Designing a nanobody against a Trichoderma SnoaL-like protein

A histidine in a loop, just ahead of a glycine and a short strand, was the landmark of this site on a SnoaL-like domain-containing protein from Trichoderma. The binder was a nanobody of 122 residues. Every structure and outcome described here, and so every statement about binding, came from computational prediction rather than measurement.

Target sequence: MSPQPIEKITKIYTHLLTLHPESSPDALDQFASYFSPSCKVYLKSMREANDPATDRAAIVSHLREYLKDQVLEQRNVISQSVSEDGEGGVRVFVEMENRYNVHGQILDRFPETLVATFDEEGLVNSFKLYSCRSHIVMLIQTATGEGPYSEAVMK

Starting nanobody: QVQLQESGGGLVQPGGSLRLSCSASGSFIRNYIMGWYRQALGKQRELVANITGGGKTKYIDSVKGRFTISRDNAKNMVYLQMNSLKPEDTAVYFCNAQRYRVYDGEIVDDYWGQGTQVTVSS

Here is the predicted structure of the unmutated complex.
Amino acid sequence: MSPQPIEKITKIYTHLLTLHPESSPDALDQFASYFSPSCKVYLKSMREANDPATDRAAIVSHLREYLKDQVLEQRNVISQSVSEDGEGGVRVFVEMENRYNVHGQILDRFPETLVATFDEEGLVNSFKLYSCRSHIVMLIQTATGEGPYSEAVMK
Amino acid sequence: QVQLQESGGGLVQPGGSLRLSCSASGSFIRNYIMGWYRQALGKQRELVANITGGGKTKYIDSVKGRFTISRDNAKNMVYLQMNSLKPEDTAVYFCNAQRYRVYDGEIVDDYWGQGTQVTVSS
Repeated sequence: MSPQPIEKITKIYTHLLTLHPESSPDALDQFASYFSPSCKVYLKSMREANDPATDRAAIVSHLREYLKDQVLEQRNVISQSVSEDGEGGVRVFVEMENRYNVHGQILDRFPETLVATFDEEGLVNSFKLYSCRSHIVMLIQTATGEGPYSEAVMK
Repeated sequence: QVQLQESGGGLVQPGGSLRLSCSASGSFIRNYIMGWYRQALGKQRELVANITGGGKTKYIDSVKGRFTISRDNAKNMVYLQMNSLKPEDTAVYFCNAQRYRVYDGEIVDDYWGQGTQVTVSS
């Protein structure tokens, strides 16, 4: 029996919770293996990801850049639902409040919403993350000195 | 959970140089803001320099241009290069690893080494 759609998403996040900037290539490849070889994956907010990862190699590349600046330390699911279309397609919605470490800056209770769909093999083929990415970008800029915001905005 | 061990302290003449090293174990320093603090006899511990996981540095005014903090995340090491040393730099130097909560600035993790003595005298 295939795992329920919620269990598939939980497994992805359980793996992501083990990842850090120094994770091995094999750990990154294992993360990508939860996704369809042909996919549309946004690991960051939709605005930032006008250019989603569309295959497993791109997921690994995007994940490596992600981990340079942020580490997921806690996932708190607030609500979730599963919707079925008339053709047996499945869509998962998850509302979360997550904890991130951004270069030693702990961002608690960060709201994120995930919408995900699956291919016929049960692999995730769409992974859309909705969040206010500006908070994380500002924390990255604080920690690196590099970023898009003026000094006035950063105050 | 993070164990920090300093080395490289010693006796040096004014104008001399020392390089302090801090070895970390138990966690990856990339996840922390790393710092050097010092405490002179009879004084409060004060920040000297810190460096974020992203490489941004801060220094107190009295050491700017003379001291350089750096990190090697792959070796889990932090360094303090101290040049043009003055007698007032005499202190015990402590390595520190911190994380803080963004919304109120509270320190949520705070780990310290045992310290290494630096003495600057002729």

Residues are numbered sequentially along each chain, not by an antibody scheme. In the starting model, the binder's CDR1 loop lay against target His20, Pro21 and Glu22, while CDR2 met target His103 and Ala143. CDR3 paired its backbone with target Gly104 and Ile106, and its Arg99 formed a salt bridge with target Glu73. Each candidate was built from, and compared with, the best design so far, called the incumbent.

1. G54V, in CDR2, was predicted to be very harmful. The backbone of binder Gly54 had hydrogen-bonded to target His103, whereas the valine candidate had no reliable docked position. Glycine fits tight spaces and adopts backbone angles that other residues resist, and either property may have mattered.

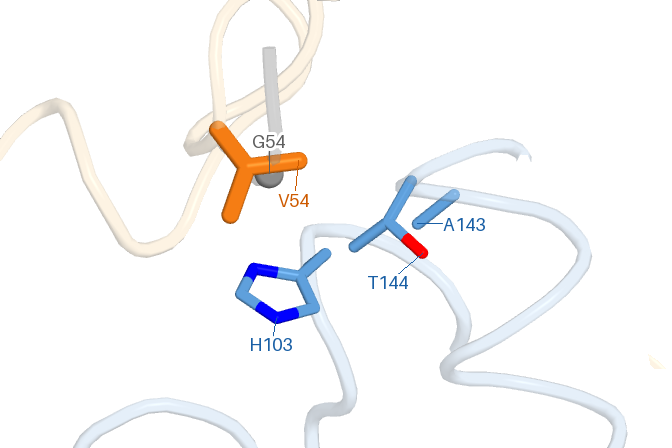
G54V is shown with target His103, Ala143 and Thr144, with the old side chain gray, the new one orange and target residues blue, as in all close-ups. The close-ups each come from a single predicted structure, whose polar contacts are dashed; the discussion ignores those that don't recur across predictions.

2. F28L, in CDR1, was predicted to be harmless but no improvement, so the incumbent stayed. Leucine rested against target His20 and Glu22 as phenylalanine had, suggesting that this contact did not require an aromatic ring.

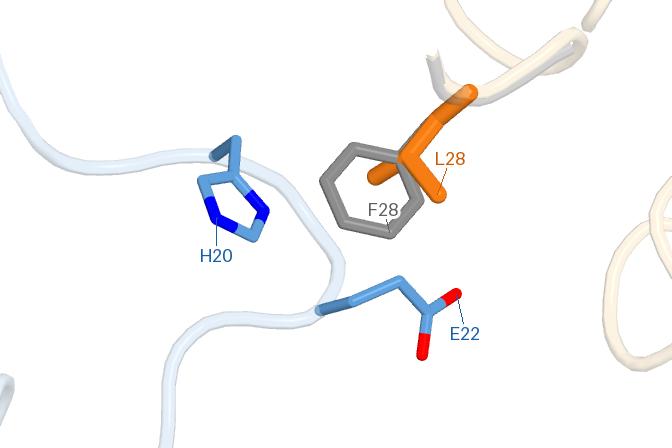
F28L is shown with target His20 and Glu22.

3. With Y100P, in CDR3, the candidate ranked far lower. Binder Tyr100 had made backbone hydrogen bonds with target Gly104 and Ile106, besides touching and hydrogen-bonding to Gln105. The candidate could not be placed with confidence. Proline lacks a backbone NH, which probably made it a poor partner for strand pairing.

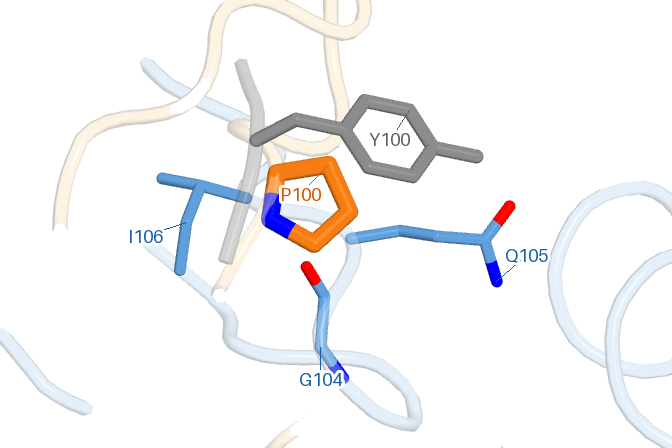
Y100P, laid onto the earlier design's pose, is shown with target Gly104, Gln105 and Ile106.

4. Y100A was computed to be unfavorable. Alanine retained the NH needed for tyrosine's backbone pairing, yet the model settled on no convincing complex. A methyl group may have been too little to support this stretch of CDR3.

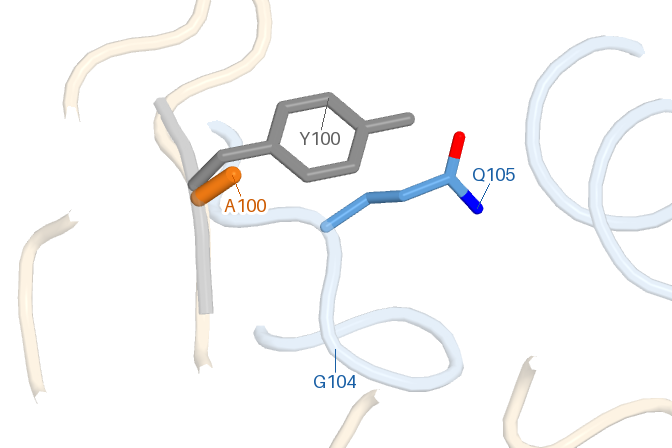
Y100A is shown with target Gly104 and Gln105.

5. G54R and V102T together underperformed badly in silico. Binder Gly54 had bonded to target His103, while Val102, in CDR3, had paired with target Ile106 and touched Gln105 and Leu139. No dependable pose emerged. One substitution removed a glycine and the other made a hydrophobic contact polar, but their effects could not be separated.

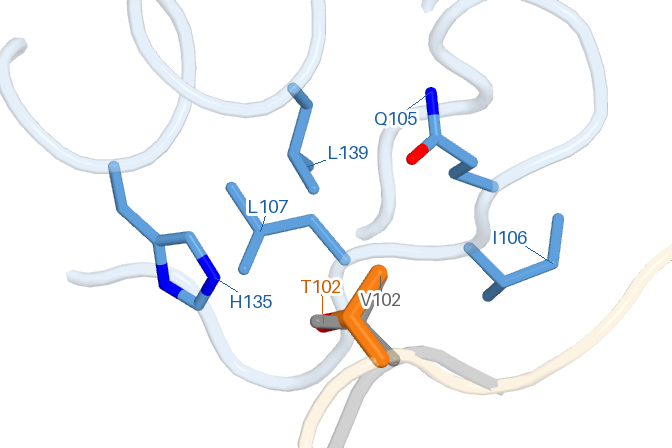
V102T is shown with target Gln105, Ile106, Leu107, His135 and Leu139.

6. Y103N, in CDR3, ranked higher and became the incumbent. Binder Tyr103 had made no lasting contact with the target. Asparagine lay against target Asp108 and hydrogen-bonded to its backbone, so the short amide plausibly added an anchor just beyond the paired strand.

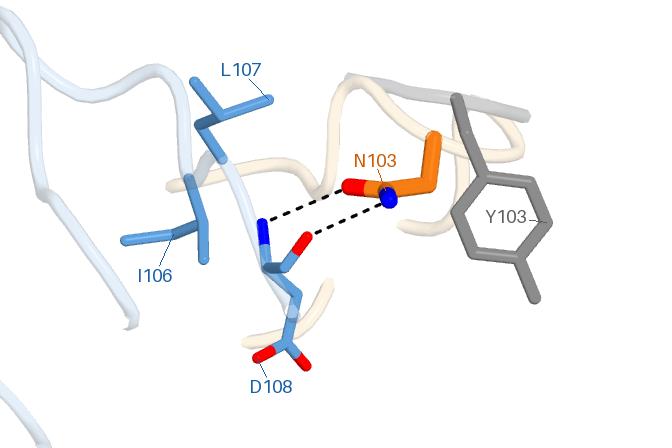
Y103N is shown with target Ile106, Leu107 and Asp108.

7. G54Q was computed to be strongly unfavorable. In place of glycine's backbone bond to target His103, there was again no trustworthy binding arrangement. A flexible polar side chain did no evident good, which suggested that the difficulty lay in having a side chain at all.

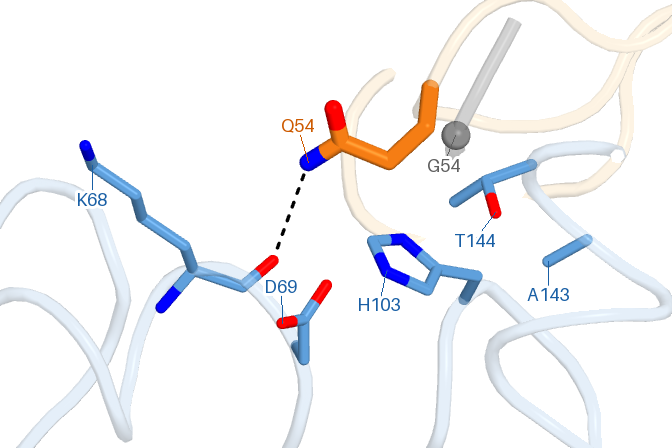
G54Q is shown with target Lys68, Asp69, His103, Ala143 and Thr144.

8. The Y100H candidate ranked lower. Histidine preserved the backbone bonds to target Gly104 and Ile106 but lacked tyrosine's packing against Gln105. That loss need not have been the cause, since a more polar side chain might simply have supported the strand less well.

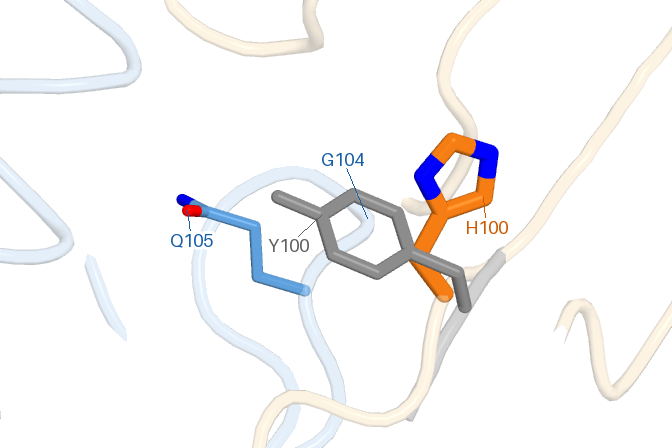
Y100H is shown with target Gly104 and Gln105.

9. F28Y was computed to be roughly neutral and was not adopted. Tyrosine covered target His20 and Glu22 just as phenylalanine had, and its hydroxyl found no new partner.

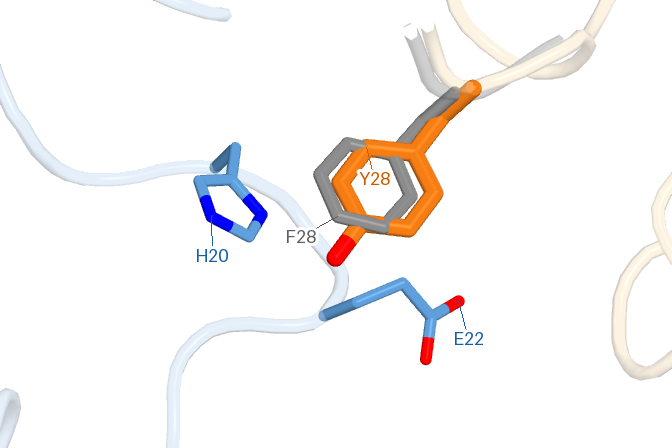
F28Y is shown with target His20 and Glu22.

10. N31L, in CDR1, was predicted to be helpful and was carried forward. Binder Asn31 had offered only a backbone hydrogen bond to target Asn101. Leucine kept it and added contacts with target Pro21 and Val71, while binder Arg30 gained packing against target Lys68. Covering the nonpolar proline and valine with a hydrophobic side chain was the likely benefit.

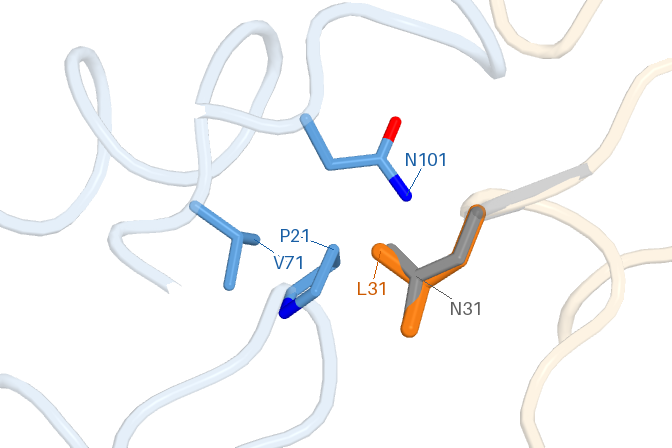
N31L is shown with target Pro21, Val71 and Asn101.

11. G53Y, in CDR2, ranked much lower. Binder Gly53 had hydrogen-bonded through its backbone to target His103, which tyrosine merely leaned against. Binder Arg30 also lost its hold on target Lys68, and binder Thr52 its packing on target Ala143. The ring seemed to have pushed neighboring parts of the interface out of place.

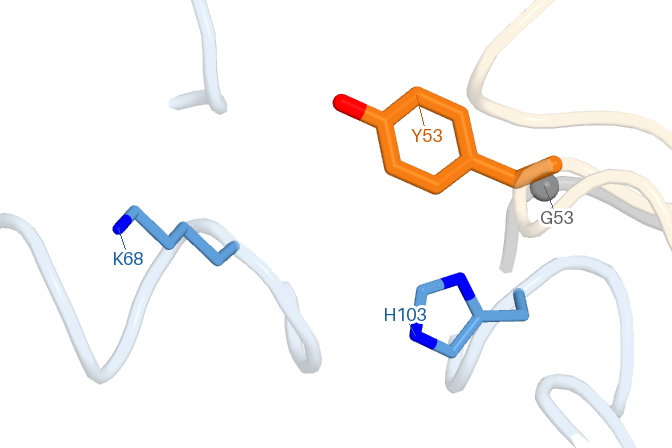
G53Y is shown with target Lys68 and His103.

12. V102K was predicted to be severely harmful. Binder Val102 had nestled among target Gln105, Leu107 and Leu139. Lysine kept the backbone pairing with Ile106, but of those three it touched only Leu139. A long, charged side chain was probably a poor match for this largely hydrophobic patch.

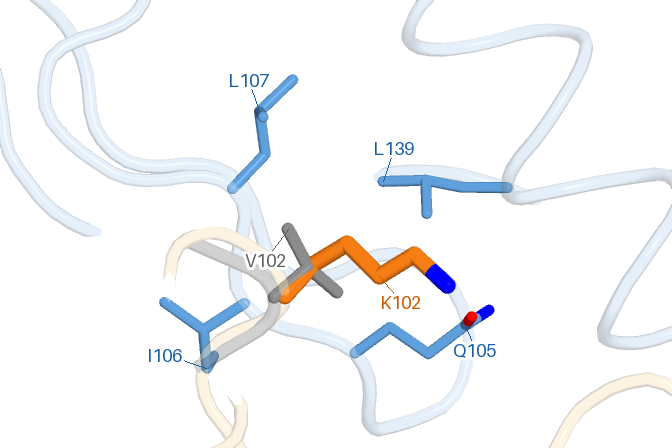
V102K is shown with target Gln105, Ile106, Leu107 and Leu139.

13. R30K, in CDR1, outperformed the incumbent in silico and replaced it. Both arginine and lysine lay against target Pro21 and Lys68 and hydrogen-bonded to the Lys68 backbone. The contacts did not explain the gain.

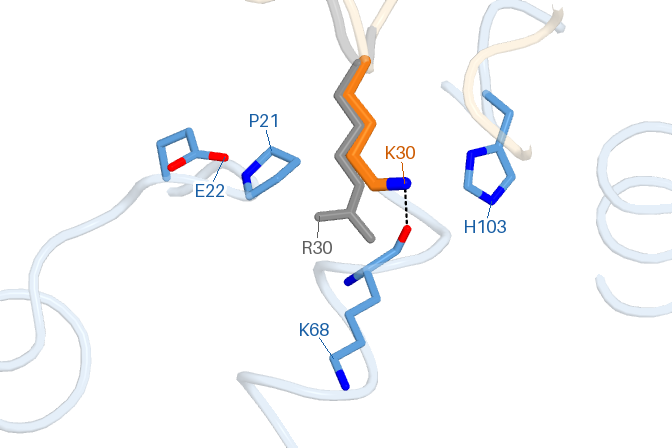
R30K is shown with target Pro21, Glu22, Lys68 and His103.

14. T52N, in CDR2, underperformed in silico. Like threonine, asparagine touched target Ala143 and hydrogen-bonded to its backbone, so the contacts offered no explanation. Threonine's compact, branched shape may have suited the loop better.

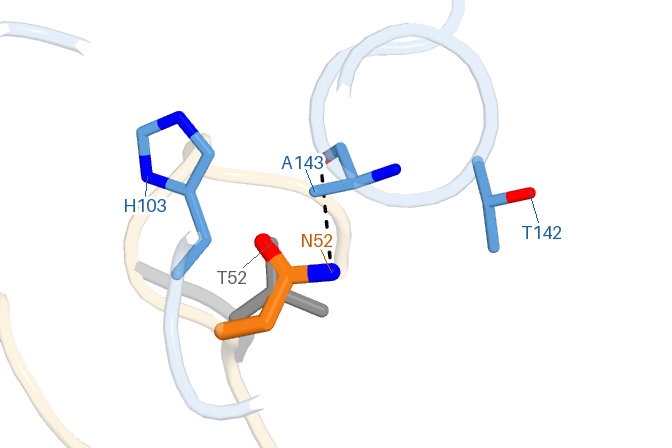
T52N is shown with target His103, Thr142 and Ala143.

15. With G54F, the design ranked far lower. Phenylalanine pressed against target His103 and Thr144, but the backbone bonds from binder positions 53 and 54 to His103 disappeared. Binder Lys56 exchanged its backbone pairing with target Ala143 for a bond to the Thr142 backbone. The new packing apparently could not repay the disturbance to CDR2.

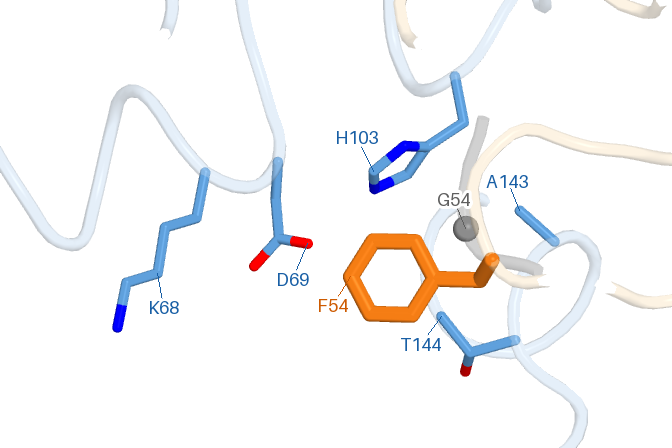
G54F is shown with target Lys68, Asp69, His103, Ala143 and Thr144.

16. K30Q ranked about level, and lysine was retained. Glutamine stayed against target Pro21 but traded the Lys68 contacts for a hydrogen bond to target Glu22. Binder Gly53 lost one bond to target His103, and binder Arg101 replaced binder Arg99 as the positive charge near target Arg99. The gains and losses may have roughly cancelled.

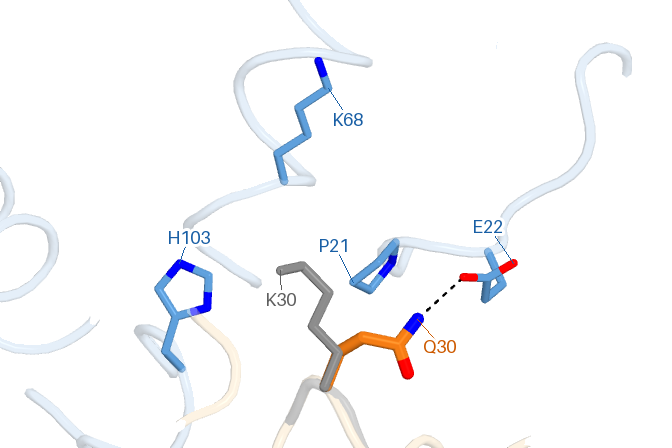
K30Q is shown with target Pro21, Glu22, Lys68 and His103.

17. F28L combined with Y100I was computed to be favorable and gave a new incumbent. Binder Leu28 kept the contacts with target His20 and Glu22. Binder Ile100 kept the backbone pairing with target Gly104 and Ile106 without tyrosine's packing on Gln105, which was therefore dispensable. Binder Leu31 and Lys56 gained packing on target Asn101 and Ala143, respectively, while binder Arg99 lost touch with target Gly104 and binder Arg101 approached target Arg99. Isoleucine favors strand conformations and F28L had been neutral earlier, making Y100I the likelier contributor, but it was never tried alone.

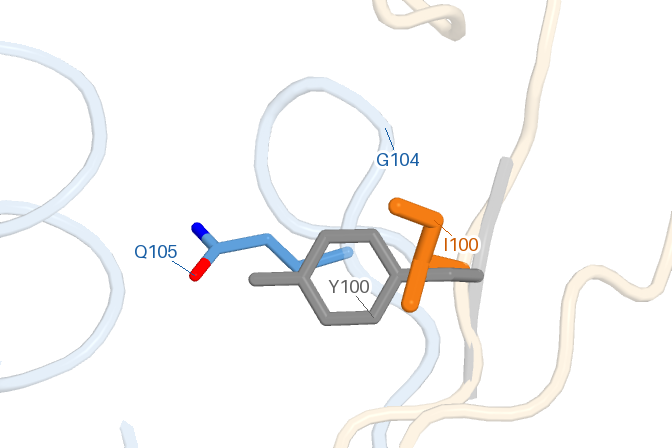
Y100I is shown with target Gly104 and Gln105.

That last incumbent was the best design overall. It carried F28L, R30K, N31L, Y100I and Y103N, ranked far higher than the start, and had a confidently predicted interface.

Final nanobody: QVQLQESGGGLVQPGGSLRLSCSASGSLIKLYIMGWYRQALGKQRELVANITGGGKTKYIDSVKGRFTISRDNAKNMVYLQMNSLKPEDTAVYFCNAQRIRVNDGEIVDDYWGQGTQVTVSS

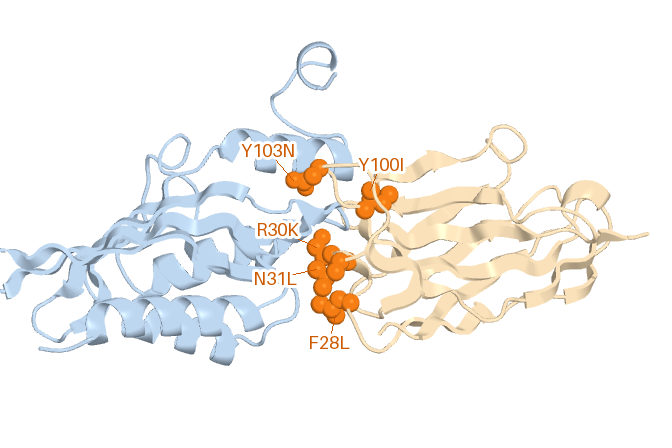
The final complex is shown with the target pale blue, the binder pale orange and the side chains that differ from the start as orange spheres.

For this target, the predictions favored a CDR3 that paired with the backbone of target Gly104 and Ile106. Binder position 100 did well with tyrosine or, alongside Leu28, isoleucine. Position 102 suited a compact hydrophobic valine against target Leu107 and Leu139, and position 103 an asparagine reaching the backbone of target Asp108. The salt bridge from binder Arg99 to target Glu73 persisted but was never tested.

In CDR2, the predictions favored glycines at 53 and 54 beside target His103, and threonine at 52 against target Ala143. In CDR1, they favored leucine at 31 over target Pro21 and Val71, and lysine or glutamine at 30, while 28 accepted phenylalanine, leucine or tyrosine. They argued against side chains at binder positions 53 and 54, asparagine at 52, lysine at 102, and proline, alanine or histidine at 100.